The starting design is a 122-residue nanobody directed at a Streptococcus beta-galactosidase sequence, which may be a single domain of the enzyme.

Target sequence: METTDEEHRVWESHRAYYDVYVLFEGKERISYNFLSNMEEGDYDAEGDWQQMSGQALFDLIFTPGSLLLLDPNDAHKTGLIAEEAGPIRKVVFKVKIV

Starting design: DVQLVESGGGLVQPGGSLRLSCAASGFTVSTLNMGWFRQAPGKEREFIGAIDRGGDTAFYAVSVKGRFTISRDNSKNTLYLQMNSLRPEDTAVYYCAASRGYIYEYNGRTYWGQGTLVTVSS

In silico complex, binder last:
Amino acid sequence: METTDEEHRVWESHRAYYDVYVLFEGKERISYNFLSNMEEGDYDAEGDWQQMSGQALFDLIFTPGSLLLLDPNDAHKTGLIAEEAGPIRKVVFKVKIV
Amino acid sequence: DVQLVESGGGLVQPGGSLRLSCAASGFTVSTLNMGWFRQAPGKEREFIGAIDRGGDTAFYAVSVKGRFTISRDNSKNTLYLQMNSLRPEDTAVYYCAASRGYIYEYNGRTYWGQGTLVTVSS
């Protein structure tokens, strides 16, 4: 998959599952904020997906060998260009929140 | 659909070793990235490590790095976890997990096995 600019990515969060991200190759910028700081959209229960709008509290640069856990309070925008557009290989494990 | 079945759990003494297997079946098993998780009694499920679909690159959580090794044999549709220098804190149910590798979509599916119990005790 290729990284892209802000205009092609959306802010999201999940309520029923948390994410475990593992990056195998490439470099990815991920924008982050607390959900409480965002203007929340509707929650899609079938998809376990909520879109929102707002500004990043910070960006992180996700690199191979890094682990990222995101829970329902972690609003995130992923797949962003870090330094230059490029391919990434990552996996997201969805872990059900009990 | 992908199905995962773990095996190889049991009772082992501290400092011992154990090898877990995860037999995978499904239409496109070799297209999946795989990983290991564990859940100790009363705790949340903990990530252990993951390996890419080709078996070339593996990543480990800090708590197990240097002691555990993940490998896979795509010809046998099997994921392995070699656990060395086991500690009582490694006591848990160990779960195999599989997911597709490049999901930008919010709805990526993770497949889970039923788990195999590892007990590390004197």

All structures and binding effects described here are predicted by computation, not measured. Numbering runs sequentially along each chain, not by an antibody scheme.

The binder sits on a largely hydrophobic face of the target's strands. Its framework residues F37, F47 and W112 cover target V20, V22, L67, F93 and V95. Binder N33 in CDR1 and D52 and T57 in CDR2 surround target F24, while binder A50 and A97 rest on target F93. CDR3 hydrogen-bonds to the backbone of target V92 and K94.

## Design 1

The I51V+G108W variant is predicted to leave the binder far less able to bind the target. Binder I51 (CDR2) and G108 (CDR3) originally only graze target F24 and K94, respectively, and the variant cannot be placed reliably. Tryptophan may crowd a loop that needs glycine's flexibility, but neither substitution is isolated. The start remains the running best.

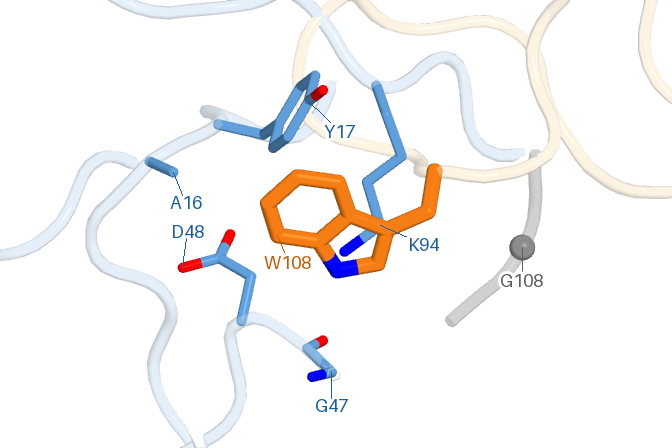
G108W is overlaid on the earlier pose near target Y17, D48 and K94, with the old side chain gray, the new one orange and target residues blue. These views use one predicted model apiece and draw its polar contacts as dashes; the text goes by what most predictions agree on, which may be fewer bonds.

## Design 2

After L32Y+N33I, the binder is expected to hold the target more tightly than the running best does. In CDR1, I33 keeps asparagine's contacts with target F24 and V91, while position 32 makes no lasting contact either way. Isoleucine plausibly suits this nonpolar patch better than an amide, though Y32 may contribute indirectly. Both substitutions are carried forward.

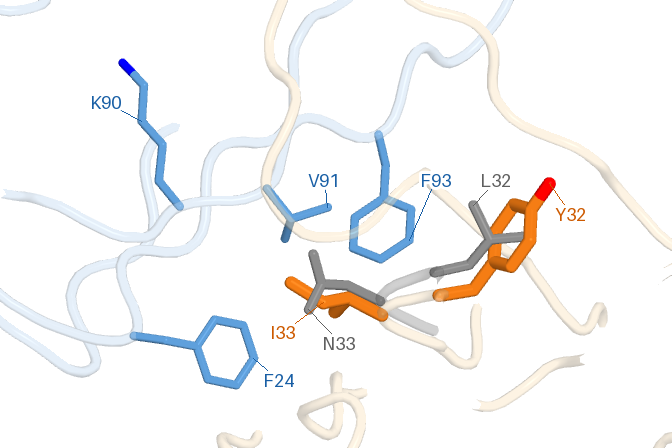
L32Y+N33I is shown with target F24, K90, V91 and F93.

## Design 3

Once A50L+F59I+Y106L is made, the predicted grip is far looser than that of the running best. Beforehand, binder A50 meets target F93, binder F59 spans target V22, F24, P64 and G65, and binder Y106 touches target W49 and K94. No dependable pose emerges, possibly because leucine overfills alanine's space. Design 2 stays the running best.

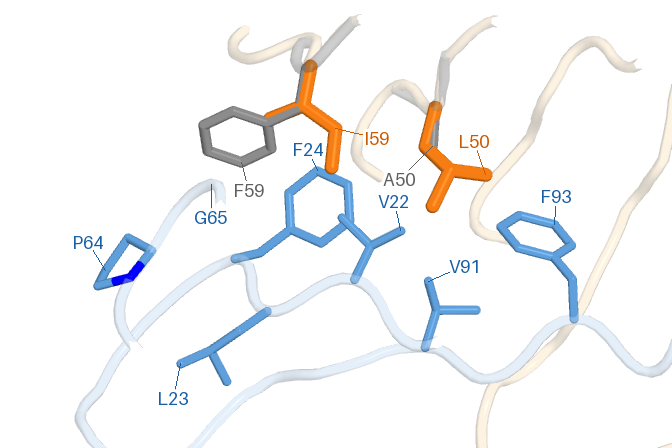
A50L+F59I is overlaid on the earlier pose near target V22, F24 and F93.

## Design 4

The I33N+D52M+T57S variant is computed to be less able to bind than the running best. Binder M52 lies against target F24 and R89, but binder N33 loses F24 and S57 scarcely reaches it. Thinner packing around that ring probably accounts for the loss.

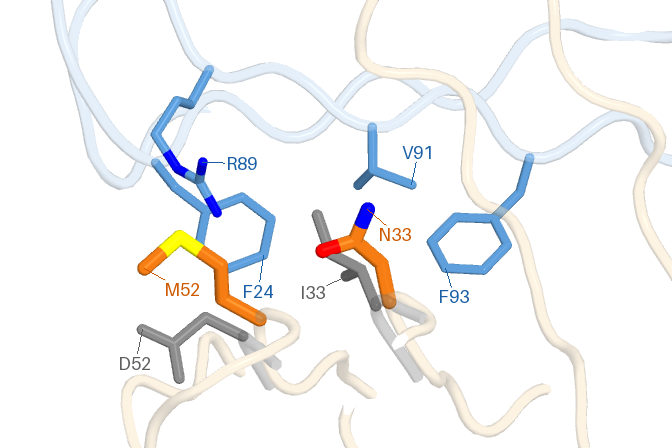
I33N+D52M is shown with target F24, R89 and V91.

## Design 5

After T57D+T110S, the modelled hold is looser than that of the running best. Binder D57 still meets target F24 and adds a salt bridge to R89, while binder S110 keeps the hydrogen bond to the target K94 backbone. Binder E44 leaves target Y18. These contacts do not clearly explain the decline, though a charge beside F24 may be costly to desolvate.

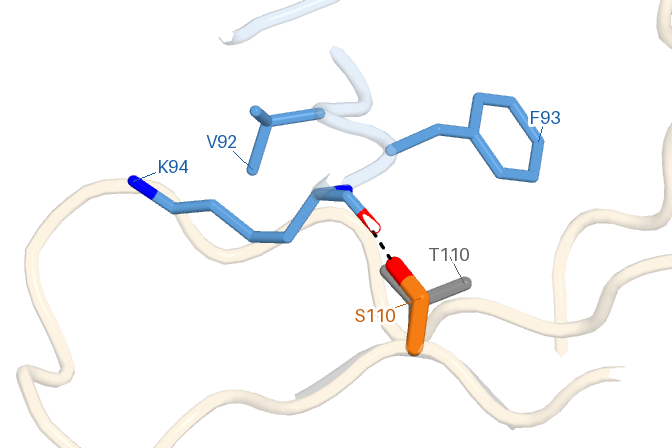
T110S is shown with target V92, F93 and K94.

## Design 6

Once T57D+Y106D+N107S is made, the binder is expected to grip more loosely than the running best. Binder D57 stays on target F24, this time without a salt bridge. CDR3 positions 106 and 107 release target W49, K94 and G47, while binder Y102 gains target M1, K90 and V92. T57D, shared with design 5, is a plausible cause.

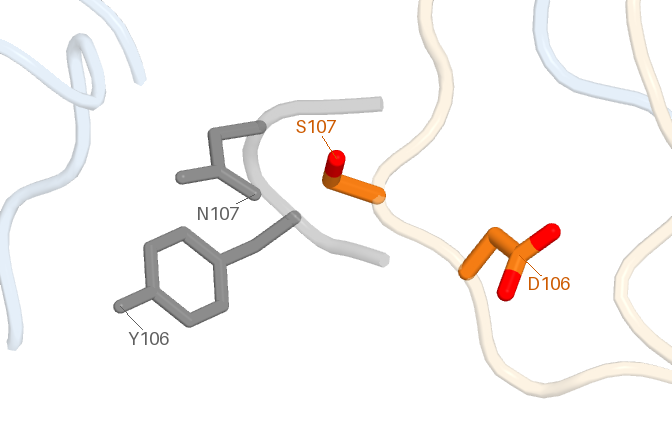
Y106D+N107S is shown with the old binder overlaid on the new pose.

## Design 7

The Y104D+Y106D variant is predicted to bind about as well as the running best. Binder position 104 has no stable contact before or after. Binder D106 gives up target W49 and K94, and binder Y102 picks up target V92. The Y106 contacts therefore appear dispensable, but design 2 is retained.

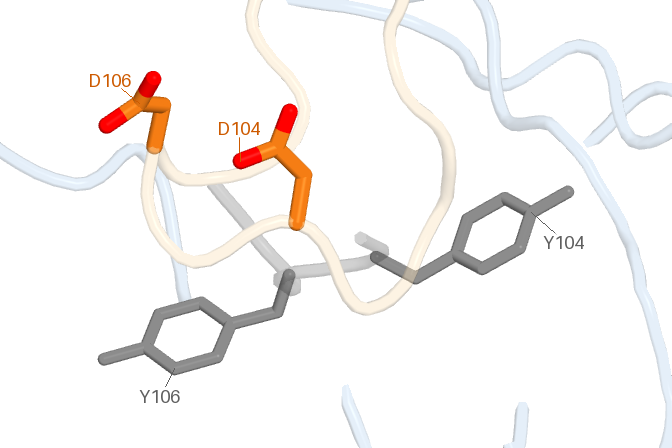
Y104D+Y106D is shown with the old binder overlaid on the new pose.

## Design 8

After I33N+D52L+Y104D, the computed hold is looser than that of the running best. Binder L52 touches target F24 and R89, and binder D104 forms a salt bridge with target R9. As in design 4, binder N33 loses target F24, which the added contacts apparently fail to offset.

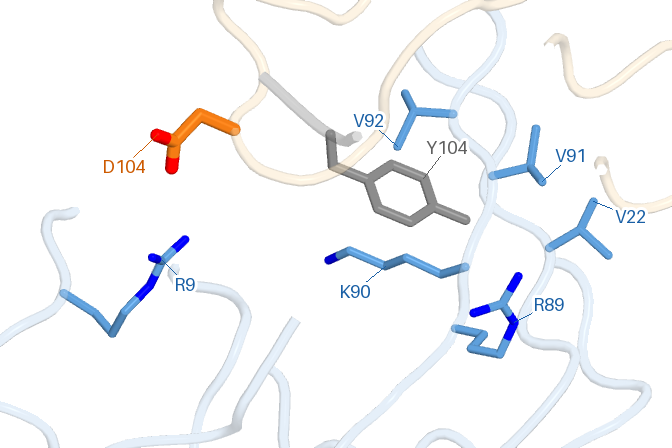
Y104D is shown with target R9, K90 and V92.

## Design 9

Once Y104W+T110S is made, the binder is predicted to grip far more loosely than the running best. Beforehand, binder Y104 has no settled partner and T110 bonds to the target K94 backbone. The variant has no trustworthy pose. Serine keeps that bond in design 5, so the bulky tryptophan, or the combination, may be responsible.

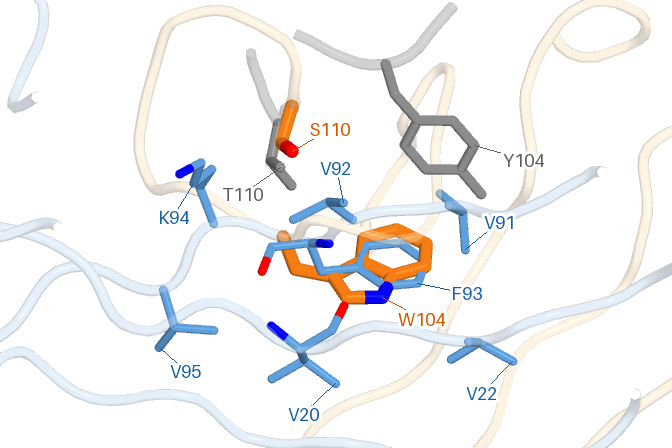
Y104W+T110S is overlaid on the earlier pose near target V92, F93 and K94.

## Design 10

The Y104D+Y106E variant is expected to bind about as well as the running best. Binder D104 only brushes target M1, and binder E106 loses tyrosine's contacts with target W49 and K94. Acids again seem tolerated at these loop positions, and design 2 stands.

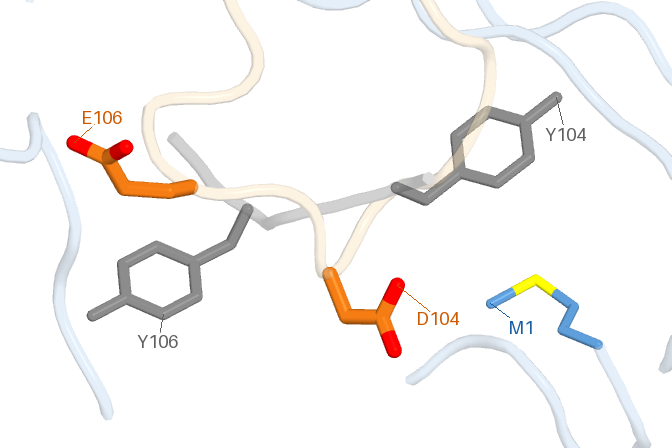
Y104D+Y106E is shown near target M1, with the old binder overlaid on the new pose.

## Design 11

After A50I+F59L, the predicted hold is far looser than that of the running best. These CDR2 positions normally cover target F93 and the patch around V22, but the variant cannot be positioned with confidence. As in design 3, crowding at binder position 50 or losing the aromatic ring at 59 could explain this.

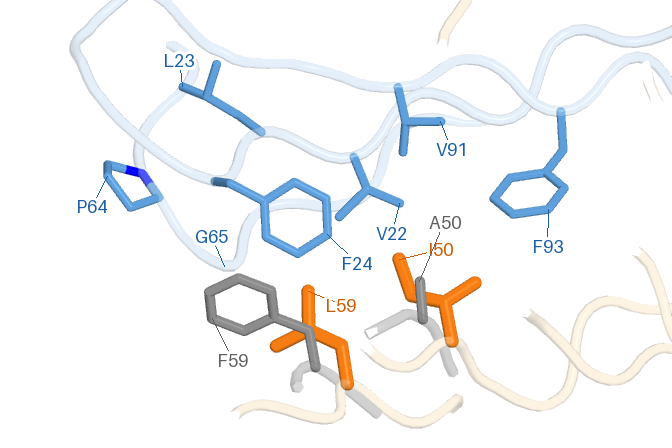
A50I+F59L is shown with target V22, F24, P64 and F93.

## Design 12

Once Y106E+T110L is made, the modelled grip is far looser than that of the running best, and no reliable pose remains. Leucine lacks the hydroxyl with which binder T110 bonds to the target K94 backbone. Since design 10 tolerates Y106E, T110L is the likelier cause.

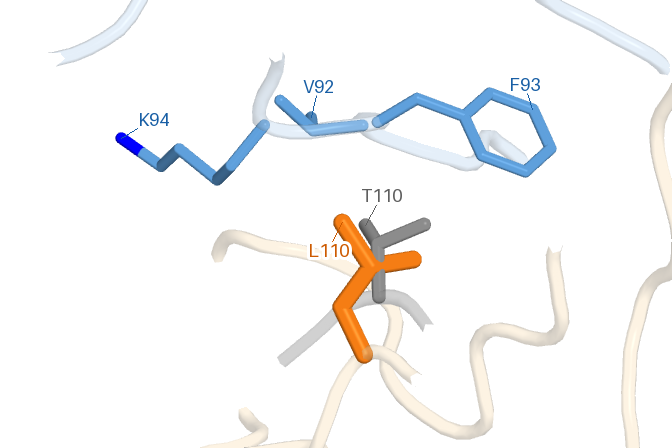
T110L is shown with target V92, F93 and K94.

## Design 13

The T57K+S99I+Y106W variant is predicted to be less able to bind than the running best. Binder K57 trades target F24 for a salt bridge with E25. Binder I99 gains target V91 but loses serine's bond to the V92 backbone, and binder W106 makes no lasting contact. The new contacts seem not to repay those lost.

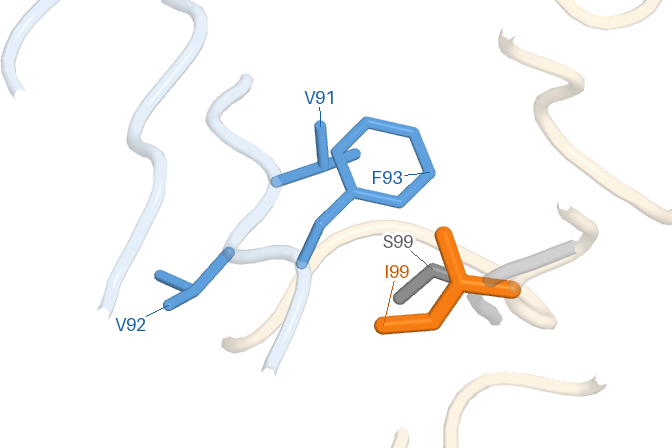
S99I is shown with target V91, V92 and F93.

## Design 14

After I33D+A50W+D52Y, the binder is expected to hold on far more loosely than the running best. The original residues pack against target F24, V91 and F93, whereas the variant's placement is uncertain. A charge on this nonpolar patch and two large rings may each disrupt the fit.

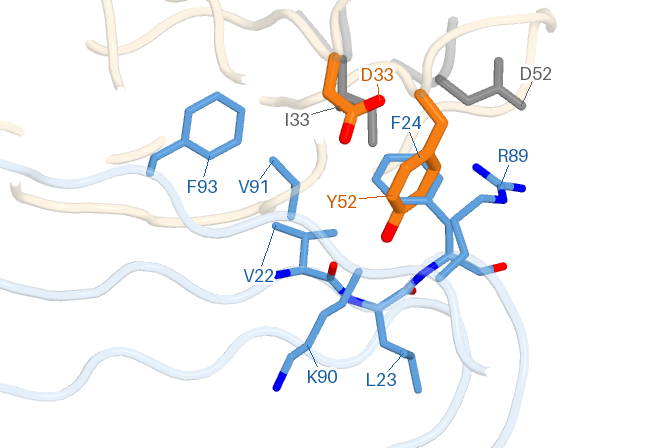
I33D+D52Y is overlaid on the earlier pose near target F24, R89 and V91.

## Design 15

Once Y104Q+Y106I is made, the binder is predicted to grip more tightly than the running best. Neither new residue contacts the target steadily, and binder S99 loses its bond to target V92. However, binder Y102 gains packing with target M1 and a backbone-to-backbone hydrogen bond with K90, suggesting an indirect benefit from CDR3 rearranging. Both substitutions are carried forward.

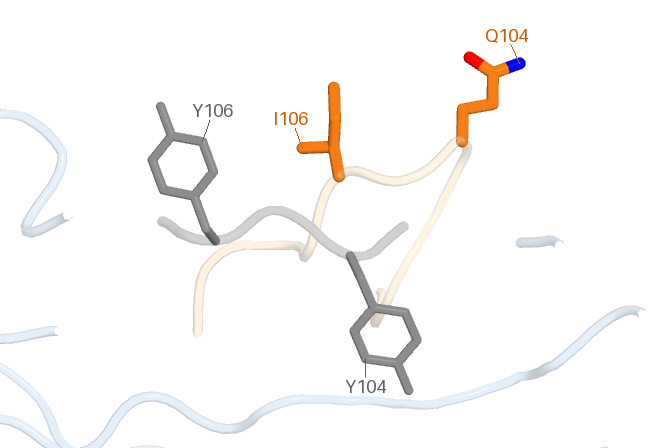
Y104Q+Y106I is shown with the old binder overlaid on the new pose.

## Design 16

The S99I+Y102S variant is computed to be far less able to bind than the running best. Binder I99 adds contact with target V91. Binder Y102 covers target M1, K90 and V92, whereas its serine replacement merely skims R89 and K90 and loses the backbone bond. The ring probably helps anchor the loop. Design 15 stays the running best.

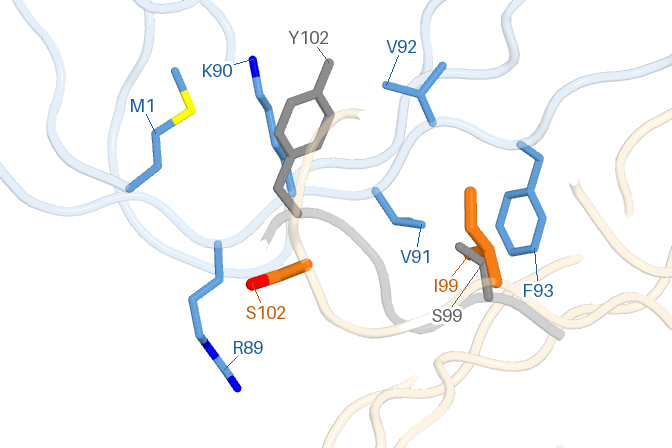
S99I+Y102S is shown with target M1, K90, V91 and V92.

## Design 17

After A50G+Y102R, the predicted hold is far looser than that of the running best, with no dependable pose. Glycine removes the methyl group that meets target F93, and arginine may be repelled by target K90. Their effects cannot be separated.

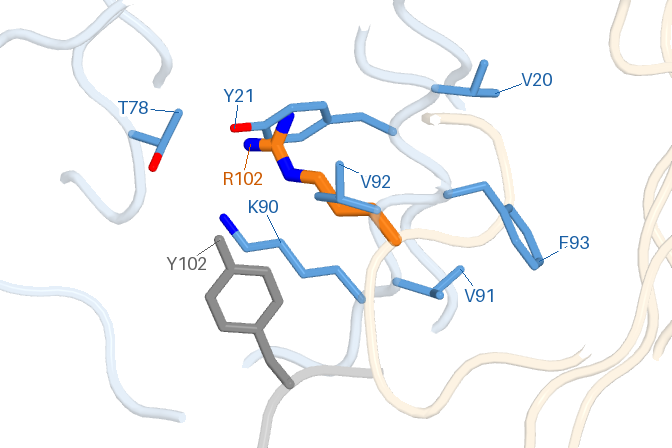
Y102R is overlaid on the earlier pose near target T78, K90 and V92.

## Design 18

Once I33N+Y102N is made, the binder is expected to grip far more loosely than the running best. Amides replace the side chains that cover target F24 and V91 and target M1, K90 and V92, respectively. The variant cannot be placed reliably, perhaps because both patches lose nonpolar packing at once.

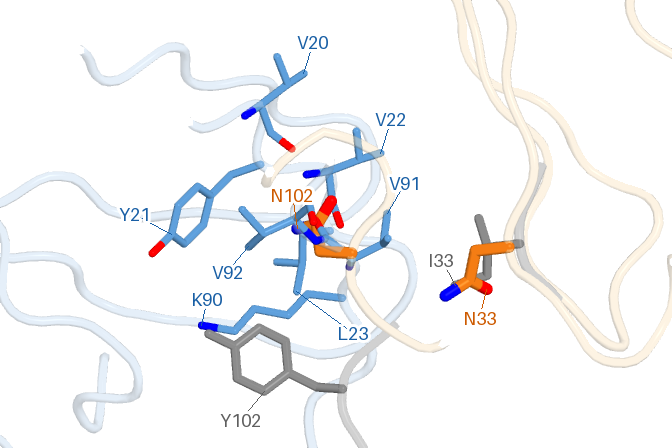
I33N+Y102N is overlaid on the earlier pose near target K90, V91 and V92.

## Design 19

The G55S+I103V+Q104Y variant is predicted to be better able to bind than the running best. None of the replaced residues has a stable contact, nor does S55 in CDR2. Binder V103 now pairs backbones with target K90 and packs against K90 and V92. Binder Y104 lies on target M1 and R9 and hydrogen-bonds to T78 and K90, while binder Y102 gains target R89. Y104 makes no lasting contact in design 2, so its role likely depends on the surrounding loop. All three substitutions are kept.

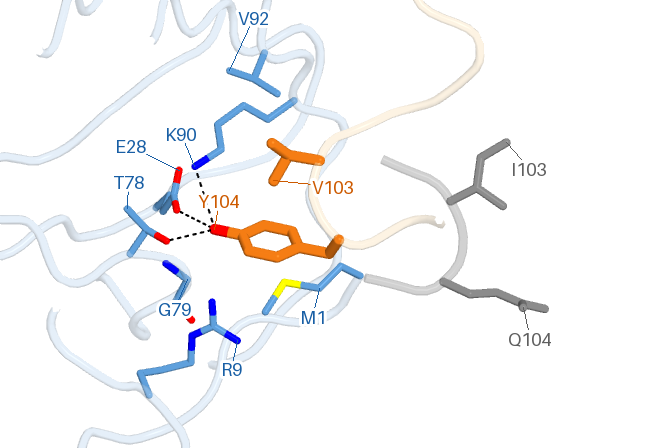
I103V+Q104Y is shown near target M1, R9, T78, K90 and V92, with the old binder overlaid on the new pose.

## The final design

Design 19 is the overall best and differs from the start by L32Y+N33I+G55S+I103V+Y106I. It is predicted to bind far better than the start, with moderate confidence in the modelled interface.

Final sequence: DVQLVESGGGLVQPGGSLRLSCAASGFTVSTYIMGWFRQAPGKEREFIGAIDRGSDTAFYAVSVKGRFTISRDNSKNTLYLQMNSLRPEDTAVYYCAASRGYVYEINGRTYWGQGTLVTVSS

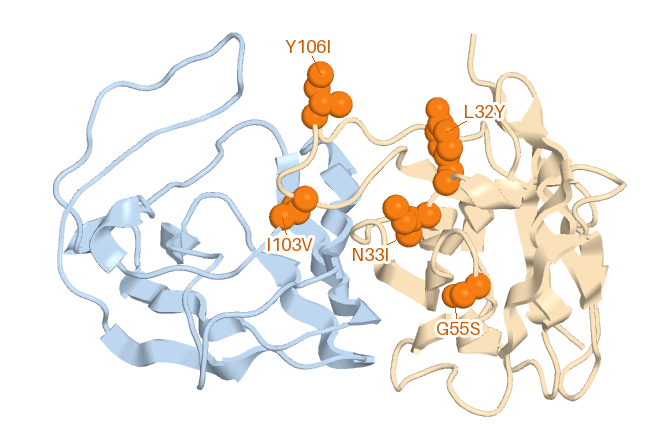
The final complex shows the target in pale blue, the binder in pale orange and side chains that differ from the start as orange spheres.

## What the target wants from a binder

The predictions favor nonpolar cover for the target's strands: isoleucine at binder position 33 against target F24 and V91, alanine at 50 against target F93, and phenylalanine at 59 over target V22. Binder F37, F47 and W112 complete this surface but are never varied. Binder D52 and T57 are best kept beside target F24.

In CDR3, the predictions favor Y102, V103 and Y104 gathered around target K90, and a hydroxyl at binder position 110, preferably threonine's, for the target K94 backbone. Binder positions 104 and 106 tolerate acids, although the best design carries tyrosine and isoleucine there.

They disfavor polar residues at binder position 33, resizing A50, isoleucine at 99, leucine at 110, and losing the rings at 59 or 102. New salt bridges do not rescue designs that give up packing on target F24. Because every variant combines substitutions, these preferences for individual positions remain inferences.